Biochemist: The target is KptA, a putative RNA 2'-phosphotransferase from Nostoc, possibly just one domain of it. The site is a largely helical surface with neighboring loops, and the binder is a nanobody.

Target sequence: MSDSRLVKISKYLSKYLRHTPDAIGIKLAPSGWVAVDELLTACAKNKFPISRQKLEAVVESNEKQRFSFDSTGTLIRANQGHSIKVDLQVSAQ

Starting nanobody: DVQLQASGGGSVQAGGSLRLSCVASQNIDNFNVMGWYRQVPGSQRERVALIYPDGTYYAGSVEGRFTISRDNAKNSIYLQMNNLKPEDSAVYYCRAVNGKGYWGQGTQVTVSS

Predicted structure:
């Protein structure tokens, strides 16, 4: 049985990484990236705690690849669908 | 340095079963997510099943037929594949993730009608 919580977390992350990051107190870099620790702290303060393991499962399980970690695993972003201005070209780290 | 060794592939007729194994070179408690992907020549690797401390994930095409499991004592994960279909034929790859992702070498599964 697939973990139904992964979809719920994916929708939550899409909202805040694409549309309203300021609503949970995070600010995206111009490239759309945010520190994983900053994101997880903000989610916990917004009463939606996500473990590092669950975050990695969401990213790994997402068939549409909505999210990416950077090469060090310390930054995360949504790959597309932003309603705020970002410059995704910077994916050439 | 992480090494993942997949085994257990082979040839089987449709409706048959196979069990894949993946042995890690370190304690699998060190990974946040492990799992299986598969690839047919000319296509991208597709996600099959994932396992993590409090859950699993299955691609829709295999849910109910495949079961992922782990055995920490043997530093291994497994994929029990039941009711195999010709469209399950592929090279199967073990994957482990701890911020950074690692791949094993593939094991061929061939399902004939």
């Amino acid at each position: 049985m697939s973990d139904s919580r992964l979809v719920k977390i994916s929708k939550y992350l899409s909202k805040y990484l694409r549309h309203t990051p300021d609503a949970i107190g995070i600010k995206l870099a111009p490239s759309g990236w945010v520190a994983v620790d900053e994101l997880l702290t903000a989610c916990a303060k917004n009463k939606f705690p996500i473990s590092r393991q669950k975050l990695e499962a969401v990213v790994e399980s997402n068939e549409k690849q909505r999210f990416s970690f950077d090469s060090t695993g310390t930054l995360i972003r949504a790959n597309q669908g932003h309603s705020i201005k970002v410059d995704l070209q910077v994916s050439a780290q | 340095d992480v090494q993942l060794q997949a085994s257990g592939g082979g040839s089987v007729q449709a409706g048959g079963s196979l069990r894949l194994s993946c042995v890690a070179s370190q304690n699998i408690d060190n990974f946040n997510v492990m799992g299986w992907y598969r690839q047919v020549p000319g296509s991208q690797r597709e996600r099959v099943a994932l396992i993590y401390p409090d859950g699993t994930y299955y691609a829709g095409s295999v849910e109910g037929r495949f079961t992922i499991s782990r055995d920490n004592a043997k530093n291994s994960i497994y994929l029990q594949m039941n009711n195999l279909k010709p469209e399950d034929s592929a090279v199967y790859y073990c994957r482990a993730v701890n911020g950074k992702g690692y791949w094993g070498q593939g094991t061929q599964v061939t399902v004939s009608s």

Structural biologist: Numbering runs sequentially along each chain, with no antibody scheme. All structures and binding outcomes here are computed, and none is backed by experiment. The nanobody's CDRs and framework meet the target from Gln53 to Glu63 and near its N-terminus. Each design is compared with the baseline, the best one so far.

Biochemist: Does V33L/G99L improve recognition of the target?

Structural biologist: No, predicted recognition is far worse. The binder's Val33, in CDR1, lies against target Glu56 and Ala57, while the backbone of Gly99, in CDR3, hydrogen-bonds to that glutamate. With the leucines, no reliable complex emerges. Crowding is plausible, but neither swap is isolated.

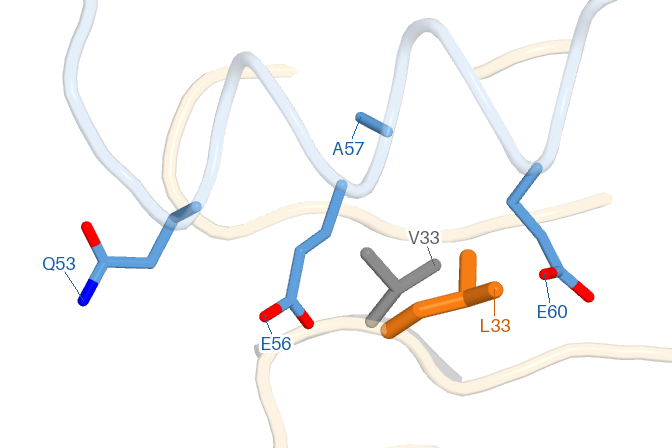
V33L overlaid on the baseline pose near target Glu56 and Ala57, with the old side chain gray, the new one orange and target residues blue. Dashes in these pictures mark polar contacts in a single prediction; a bond that most other predictions lack is treated as absent in the text.

Biochemist: Would V33I/V97S/G99N be a step backward?

Structural biologist: Yes, modelled binding worsens sharply. The same two positions change, along with CDR3's Val97, which only grazes target Glu56 and Glu60. The binder's placement becomes uncertain, and any of the three could be responsible.

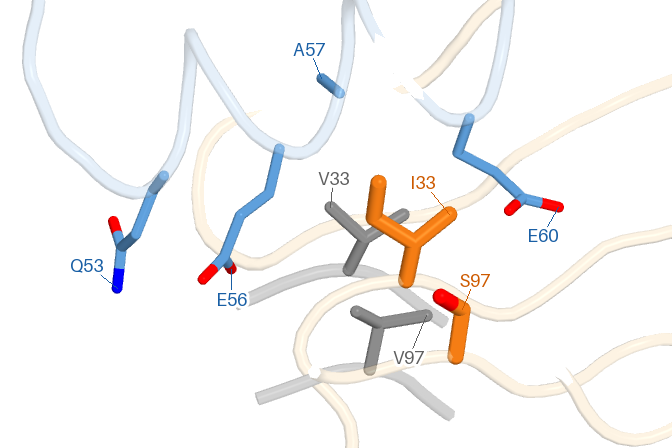
V33I/V97S with target Gln53, Glu56, Ala57 and Glu60.

Biochemist: Does Y52N do anything to binding?

Structural biologist: Yes, it greatly weakens predicted binding. Tyr52, in the binder's CDR2, hydrogen-bonds to target Asp3 and rests against Leu6, Lys54 and Ala57. Asparagine gives no dependable pose, probably because a small polar group cannot cover the surface that the ring does.

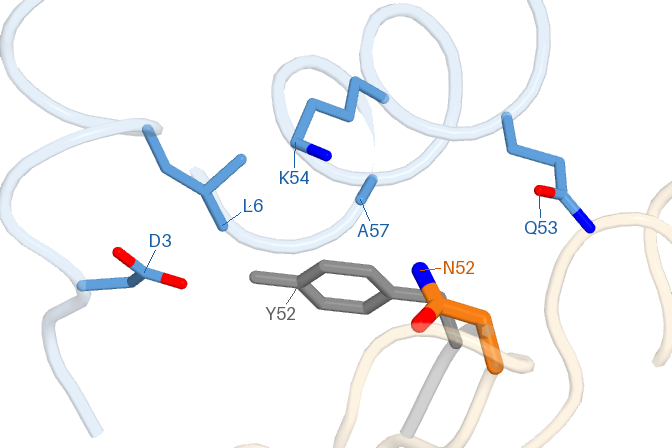
Y52N with target Asp3, Leu6, Lys54 and Ala57.

Biochemist: Suppose someone swaps in Y57S/V97S. Is that an upgrade?

Structural biologist: No, a large predicted downgrade. The binder's Tyr57, in CDR2, touches target Leu6 and Ser61 and hydrogen-bonds to Glu63. With serine there and at 97, the docking is unresolved, and I can't separate their effects.

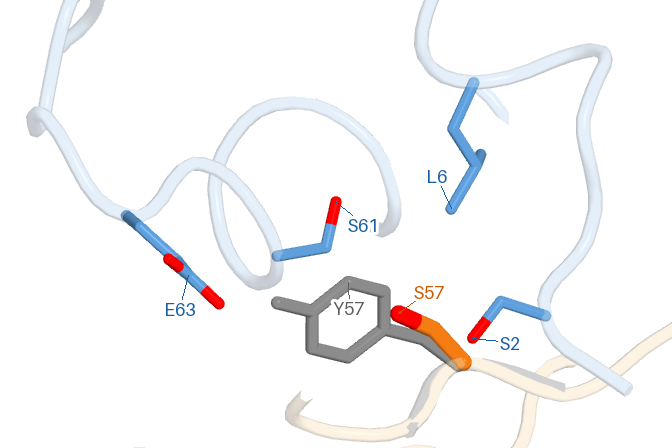
Y57S overlaid on the baseline pose near target Leu6, Ser61 and Glu63.

Biochemist: Does G99Q give better recognition?

Structural biologist: No, it is computed to be much poorer, with no convincing complex. Gly99 reaches target Glu56 through its backbone, so a side chain may get in the way or disfavor a conformation that glycine allows. That would also fit the designs with leucine and asparagine there.

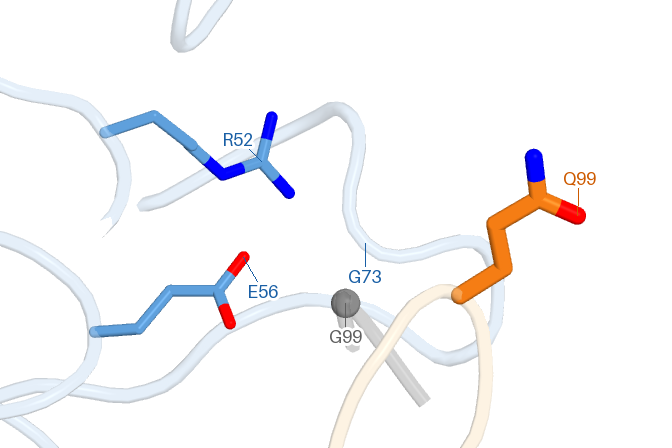
G99Q overlaid on the baseline pose near target Arg52, Glu56 and Gly73.

Biochemist: Would P53I/D54S/R95N set the binder back?

Structural biologist: Yes, a long way in the prediction. In CDR2, Pro53 leans on target Gln53 and Asp54 forms salt bridges with target Arg5 and Lys54. In CDR3, Arg95 pairs with target Glu60. Removing both charges may contribute, but without a trustworthy pose that remains a guess.

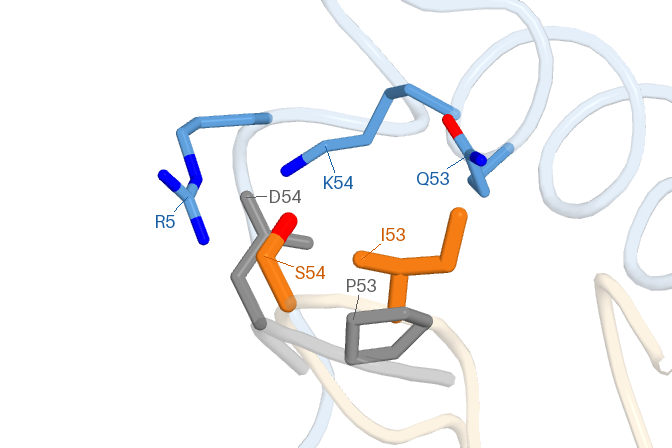
P53I/D54S overlaid on the baseline pose near target Arg5, Gln53 and Lys54.

Biochemist: Does D29S/Y52W/V97R affect binding at all?

Structural biologist: Yes, it strengthens predicted binding, and this becomes the baseline. Trp52 gives up tyrosine's hydrogen bond to target Asp3 and lies across Leu6, Ala57 and Ser61. Arg97 reaches well beyond valine, meeting target Glu56 and Phe69 and forming a salt bridge with Glu60. Position 29, in CDR1, has no persistent contact either way.

The binder's Asp54 also escapes the like charge of target Asp3, though it loses a backbone hydrogen bond to Arg5. A broad ring over nonpolar residues and a positive charge beside glutamates both make sense, but the credit can't be divided.

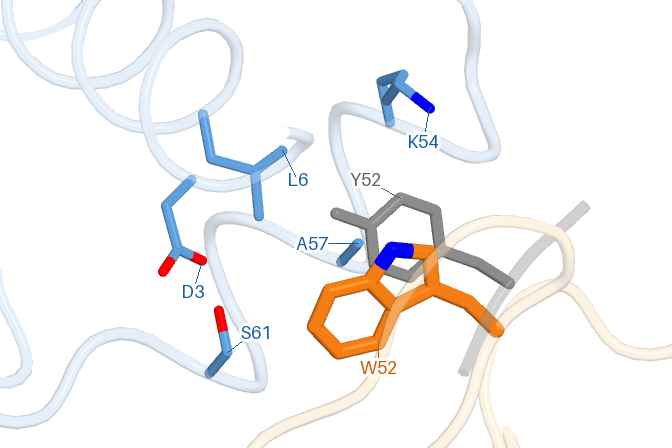
Y52W with target Asp3, Leu6, Ala57 and Ser61.

Biochemist: Suppose we take P53N/R95N/R97Y next. An upgrade?

Structural biologist: No, a steep modelled downgrade, with no settled binding mode. Both CDR3 arginines that pair with target Glu60 disappear, along with the proline against target Gln53. Losing that much charge complementarity is a reasonable suspect.

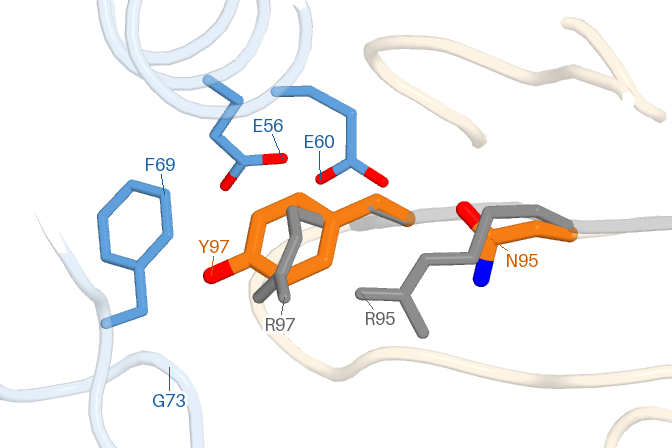
R95N/R97Y overlaid on the baseline pose near target Glu56, Glu60 and Phe69.

Biochemist: Does W52L confer improved recognition?

Structural biologist: No, predicted recognition worsens, and the binder shifts. Leucine keeps target Ala57 and picks up Gln53, but loses Leu6 and Ser61. Nearby contacts rearrange, with the binder's Tyr57 moving from target Ser61 to Leu6. I infer that this spot rewards a large ring as well as hydrophobicity, so tryptophan stays.

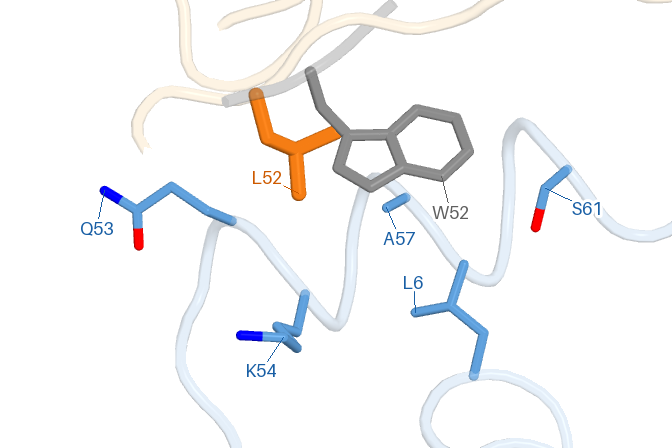
W52L with target Leu6, Gln53, Ala57 and Ser61.

Biochemist: Would P53L/R97W be a step backward?

Structural biologist: Yes, a big one for expected binding. Tryptophan might seem suited to target Phe69, but it cannot reproduce Arg97's salt bridge to Glu60. The pose is too uncertain to tell whether that matters more than putting leucine beside target Gln53.

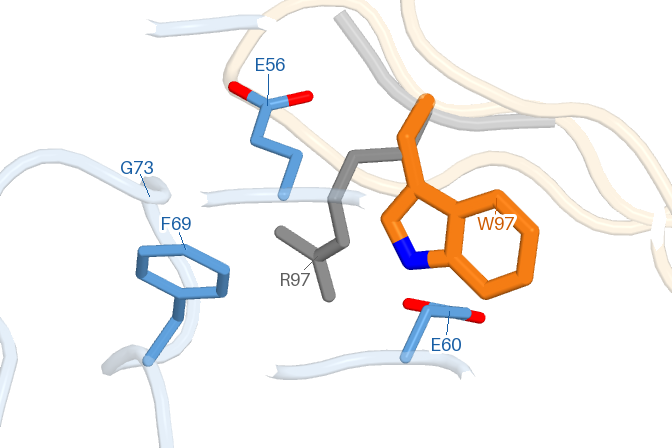
R97W overlaid on the baseline pose near target Glu56, Glu60 and Phe69.

Biochemist: Does R97Y/G99H make any difference?

Structural biologist: Yes, computed binding is far weaker, and no credible pose remains. The binder loses Arg97's charge and gains a side chain at 99, by target Glu56. Since replacing that glycine was costly by itself, this says little about tyrosine alone.

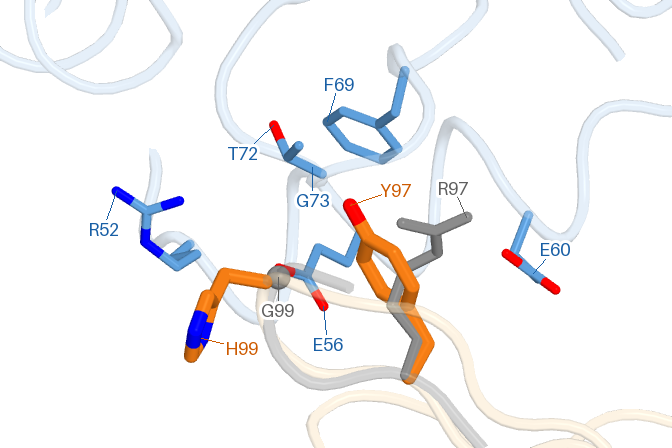
R97Y/G99H overlaid on the baseline pose near target Glu56, Glu60 and Phe69.

Biochemist: Suppose the swaps are N32R/P53S. Would that be an upgrade?

Structural biologist: No, a major predicted downgrade. Asn32, in CDR1, nestles against target Gln53 and Glu56 and hydrogen-bonds to the latter, while the binder's Pro53 touches the same glutamine. Arginine could in principle pair with the glutamate, yet this design finds no reliable placement.

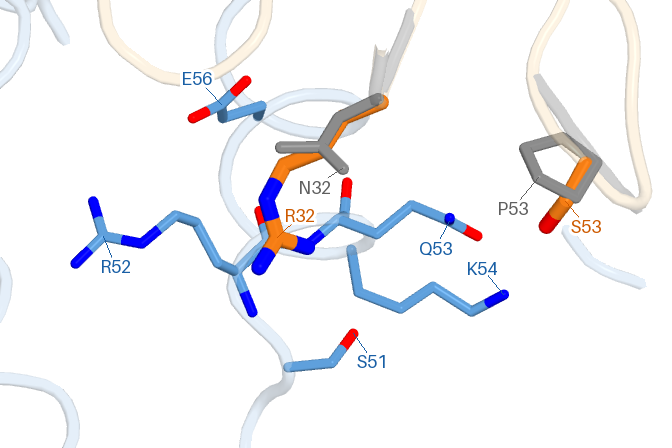
N32R/P53S overlaid on the baseline pose near target Arg52, Gln53 and Glu56.

Biochemist: Does V33I/L50I/N98D improve recognition?

Structural biologist: No, modelled recognition falls steeply and the pose is lost. Val33 now sits against target Glu56 and Glu60, and CDR2's Leu50 against Glu60 and Ser61. CDR3's Asn98 just brushes target Glu56. The isoleucines may fit poorly, or aspartate may be repelled by the acidic surface.

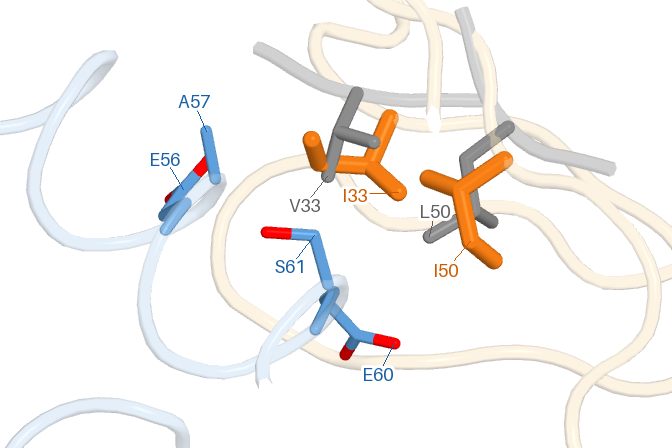
V33I/L50I with target Glu56, Ala57, Glu60 and Ser61.

Biochemist: Would L50S/R95Y/N98Y be a setback?

Structural biologist: Yes, predicted binding is much worse, with no well-defined complex. Serine removes most of the side chain that covers target Glu60 and Ser61, while tyrosines replace Arg95, a partner of that glutamate, and the peripheral Asn98. The cause could lie with any of them.

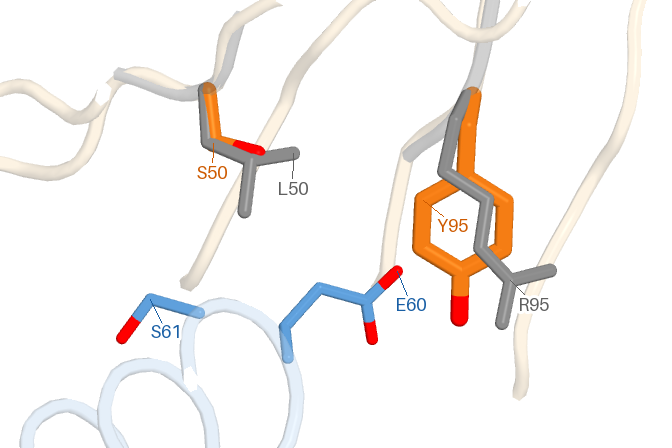
L50S/R95Y overlaid on the baseline pose near target Glu60 and Ser61.

Biochemist: Does P53S by itself do anything?

Structural biologist: Yes, it strengthens computed binding and joins the baseline. Proline merely touches target Gln53, whereas serine hydrogen-bonds to it, so a small polar partner seems to suit that amide. It also points to the arginine as the likely problem in N32R/P53S.

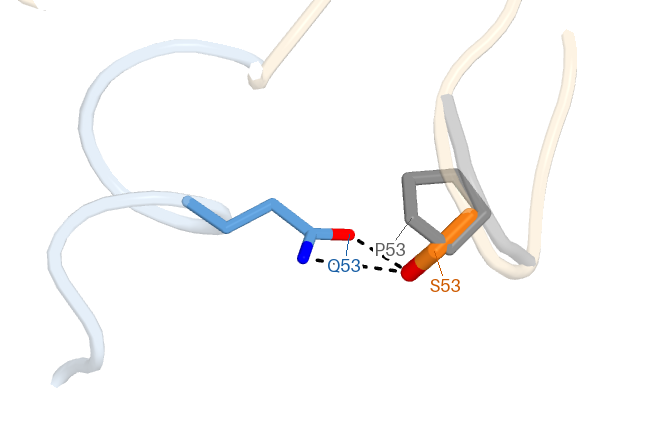
P53S with target Gln53.

Biochemist: Suppose someone adds N32Q/N98S. Is that an upgrade?

Structural biologist: No, a severe predicted downgrade that leaves the docking in doubt. Glutamine keeps Asn32's amide but extends it by a carbon, perhaps spoiling the fit against target Gln53 and Glu56. Asn98 makes little contact, though its swap can't be cleared.

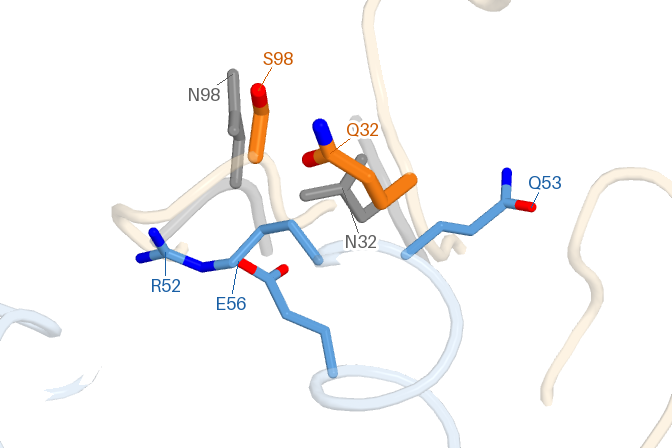
N32Q/N98S with target Arg52, Gln53 and Glu56.

Biochemist: Does N32D help the binder recognize the target?

Structural biologist: No, expected recognition is far worse, again without a dependable pose. Aspartate matches asparagine's size but replaces a hydrogen-bond donor with a negative charge beside target Glu56. Together with the arginine and glutamine designs, this suggests that both length and chemistry matter at 32.

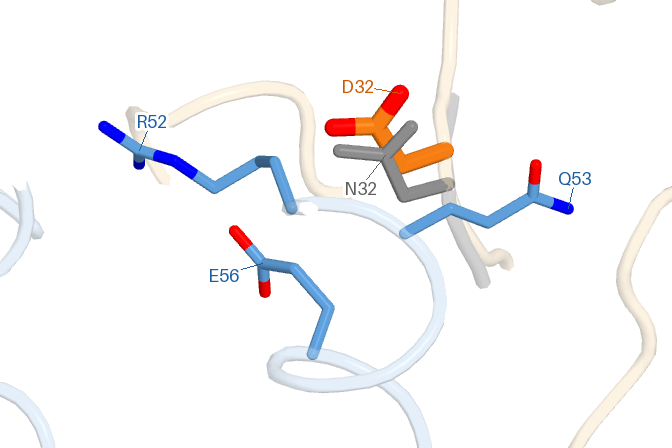
N32D with target Arg52, Gln53 and Glu56.

Biochemist: Would S53D/Y58F be a step backward?

Structural biologist: No, a predicted step forward, and both swaps enter the baseline. The binder's Asp53 retains the hydrogen bond to target Gln53 and lies more snugly against it, while Asn32 gains a backbone hydrogen bond to that glutamine. In CDR2, Tyr58 only skims target Met1 and Glu63, and Phe58 makes no lasting contact. The contacts point toward the aspartate, but it isn't tested alone.

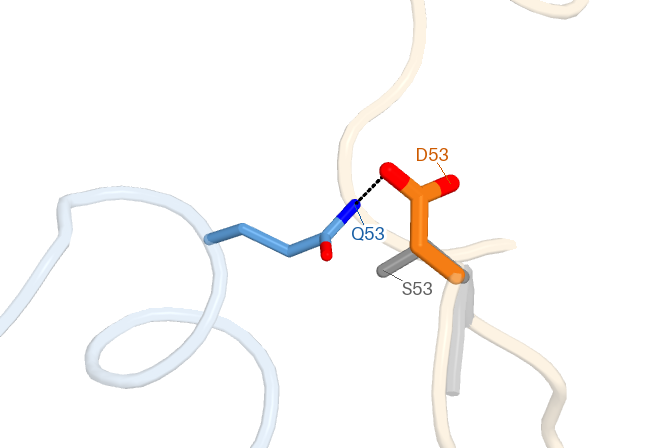
S53D with target Gln53.

Biochemist: Does Y57D/R95H change binding at all?

Structural biologist: Yes, it strengthens modelled binding, and both are kept. The binder's Asp57 stays against target Ser61 but trades tyrosine's hydrogen bond with Glu63 for one with the backbone of Met1. Framework Arg47 gains a salt bridge to target Glu63, perhaps because the ring has left, although Arg47 and Val33 both lose contact with Glu60.

His95 hydrogen-bonds to target Glu60 in place of arginine's salt bridge, which may suffice because Arg97 still supplies the charge. Either swap, or both, could account for the gain.

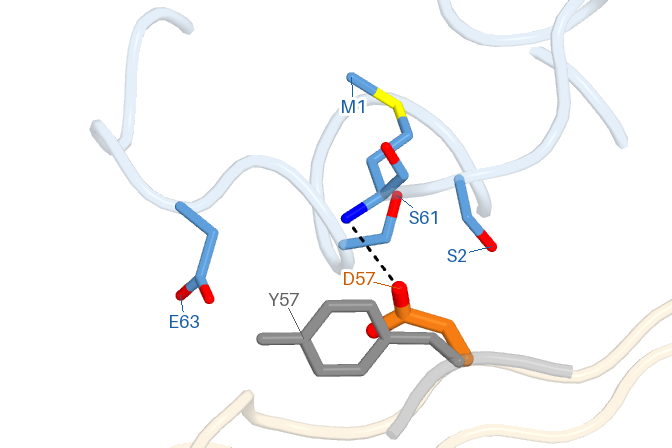
Y57D with target Met1, Ser2, Ser61 and Glu63.

Biochemist: Which design comes out best overall?

Structural biologist: That last one, carrying D29S/Y52W/P53D/Y57D/Y58F/R95H/V97R. It is predicted to bind far better than the starting nanobody, and its interface is modelled with confidence.

Final nanobody: DVQLQASGGGSVQAGGSLRLSCVASQNISNFNVMGWYRQVPGSQRERVALIWDDGTDFAGSVEGRFTISRDNAKNSIYLQMNNLKPEDSAVYYCHARNGKGYWGQGTQVTVSS

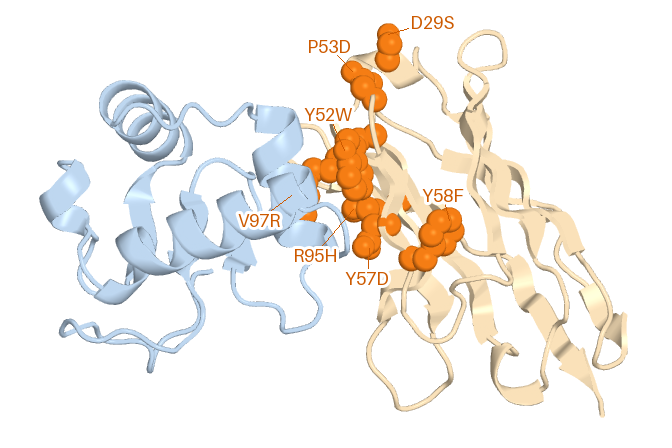
The whole final complex, with the target pale blue, the binder pale orange and side chains that differ from the start as orange spheres.

Biochemist: So what does this target want from a binder?

Structural biologist: The predictions favor partners for its exposed glutamates. Target Glu60 takes hydrogen bonds from framework Tyr37 and from His95, plus a salt bridge from Arg97, which also reaches Phe69. Target Glu56 is held by Asn32 and the Gly99 backbone, and Glu63 pairs with Arg47.

They also favor a large aromatic at binder position 52, ideally tryptophan, over target Leu6 and Ala57, with Val33 and Leu50 lying along the helix. Short polar side chains fit around the edge: serine or aspartate at 53 for target Gln53, Asp54 for target Lys54, and Asp57 for the target's N-terminal backbone.

The clearest things to avoid, on these predictions, are a smaller nonaromatic residue at 52, an acid at 32 and replacing Gly99. Longer side chains at 32, changes at 33 or 50, and aromatics in place of Arg97 also fare badly, but only alongside other swaps, so those warnings are less certain.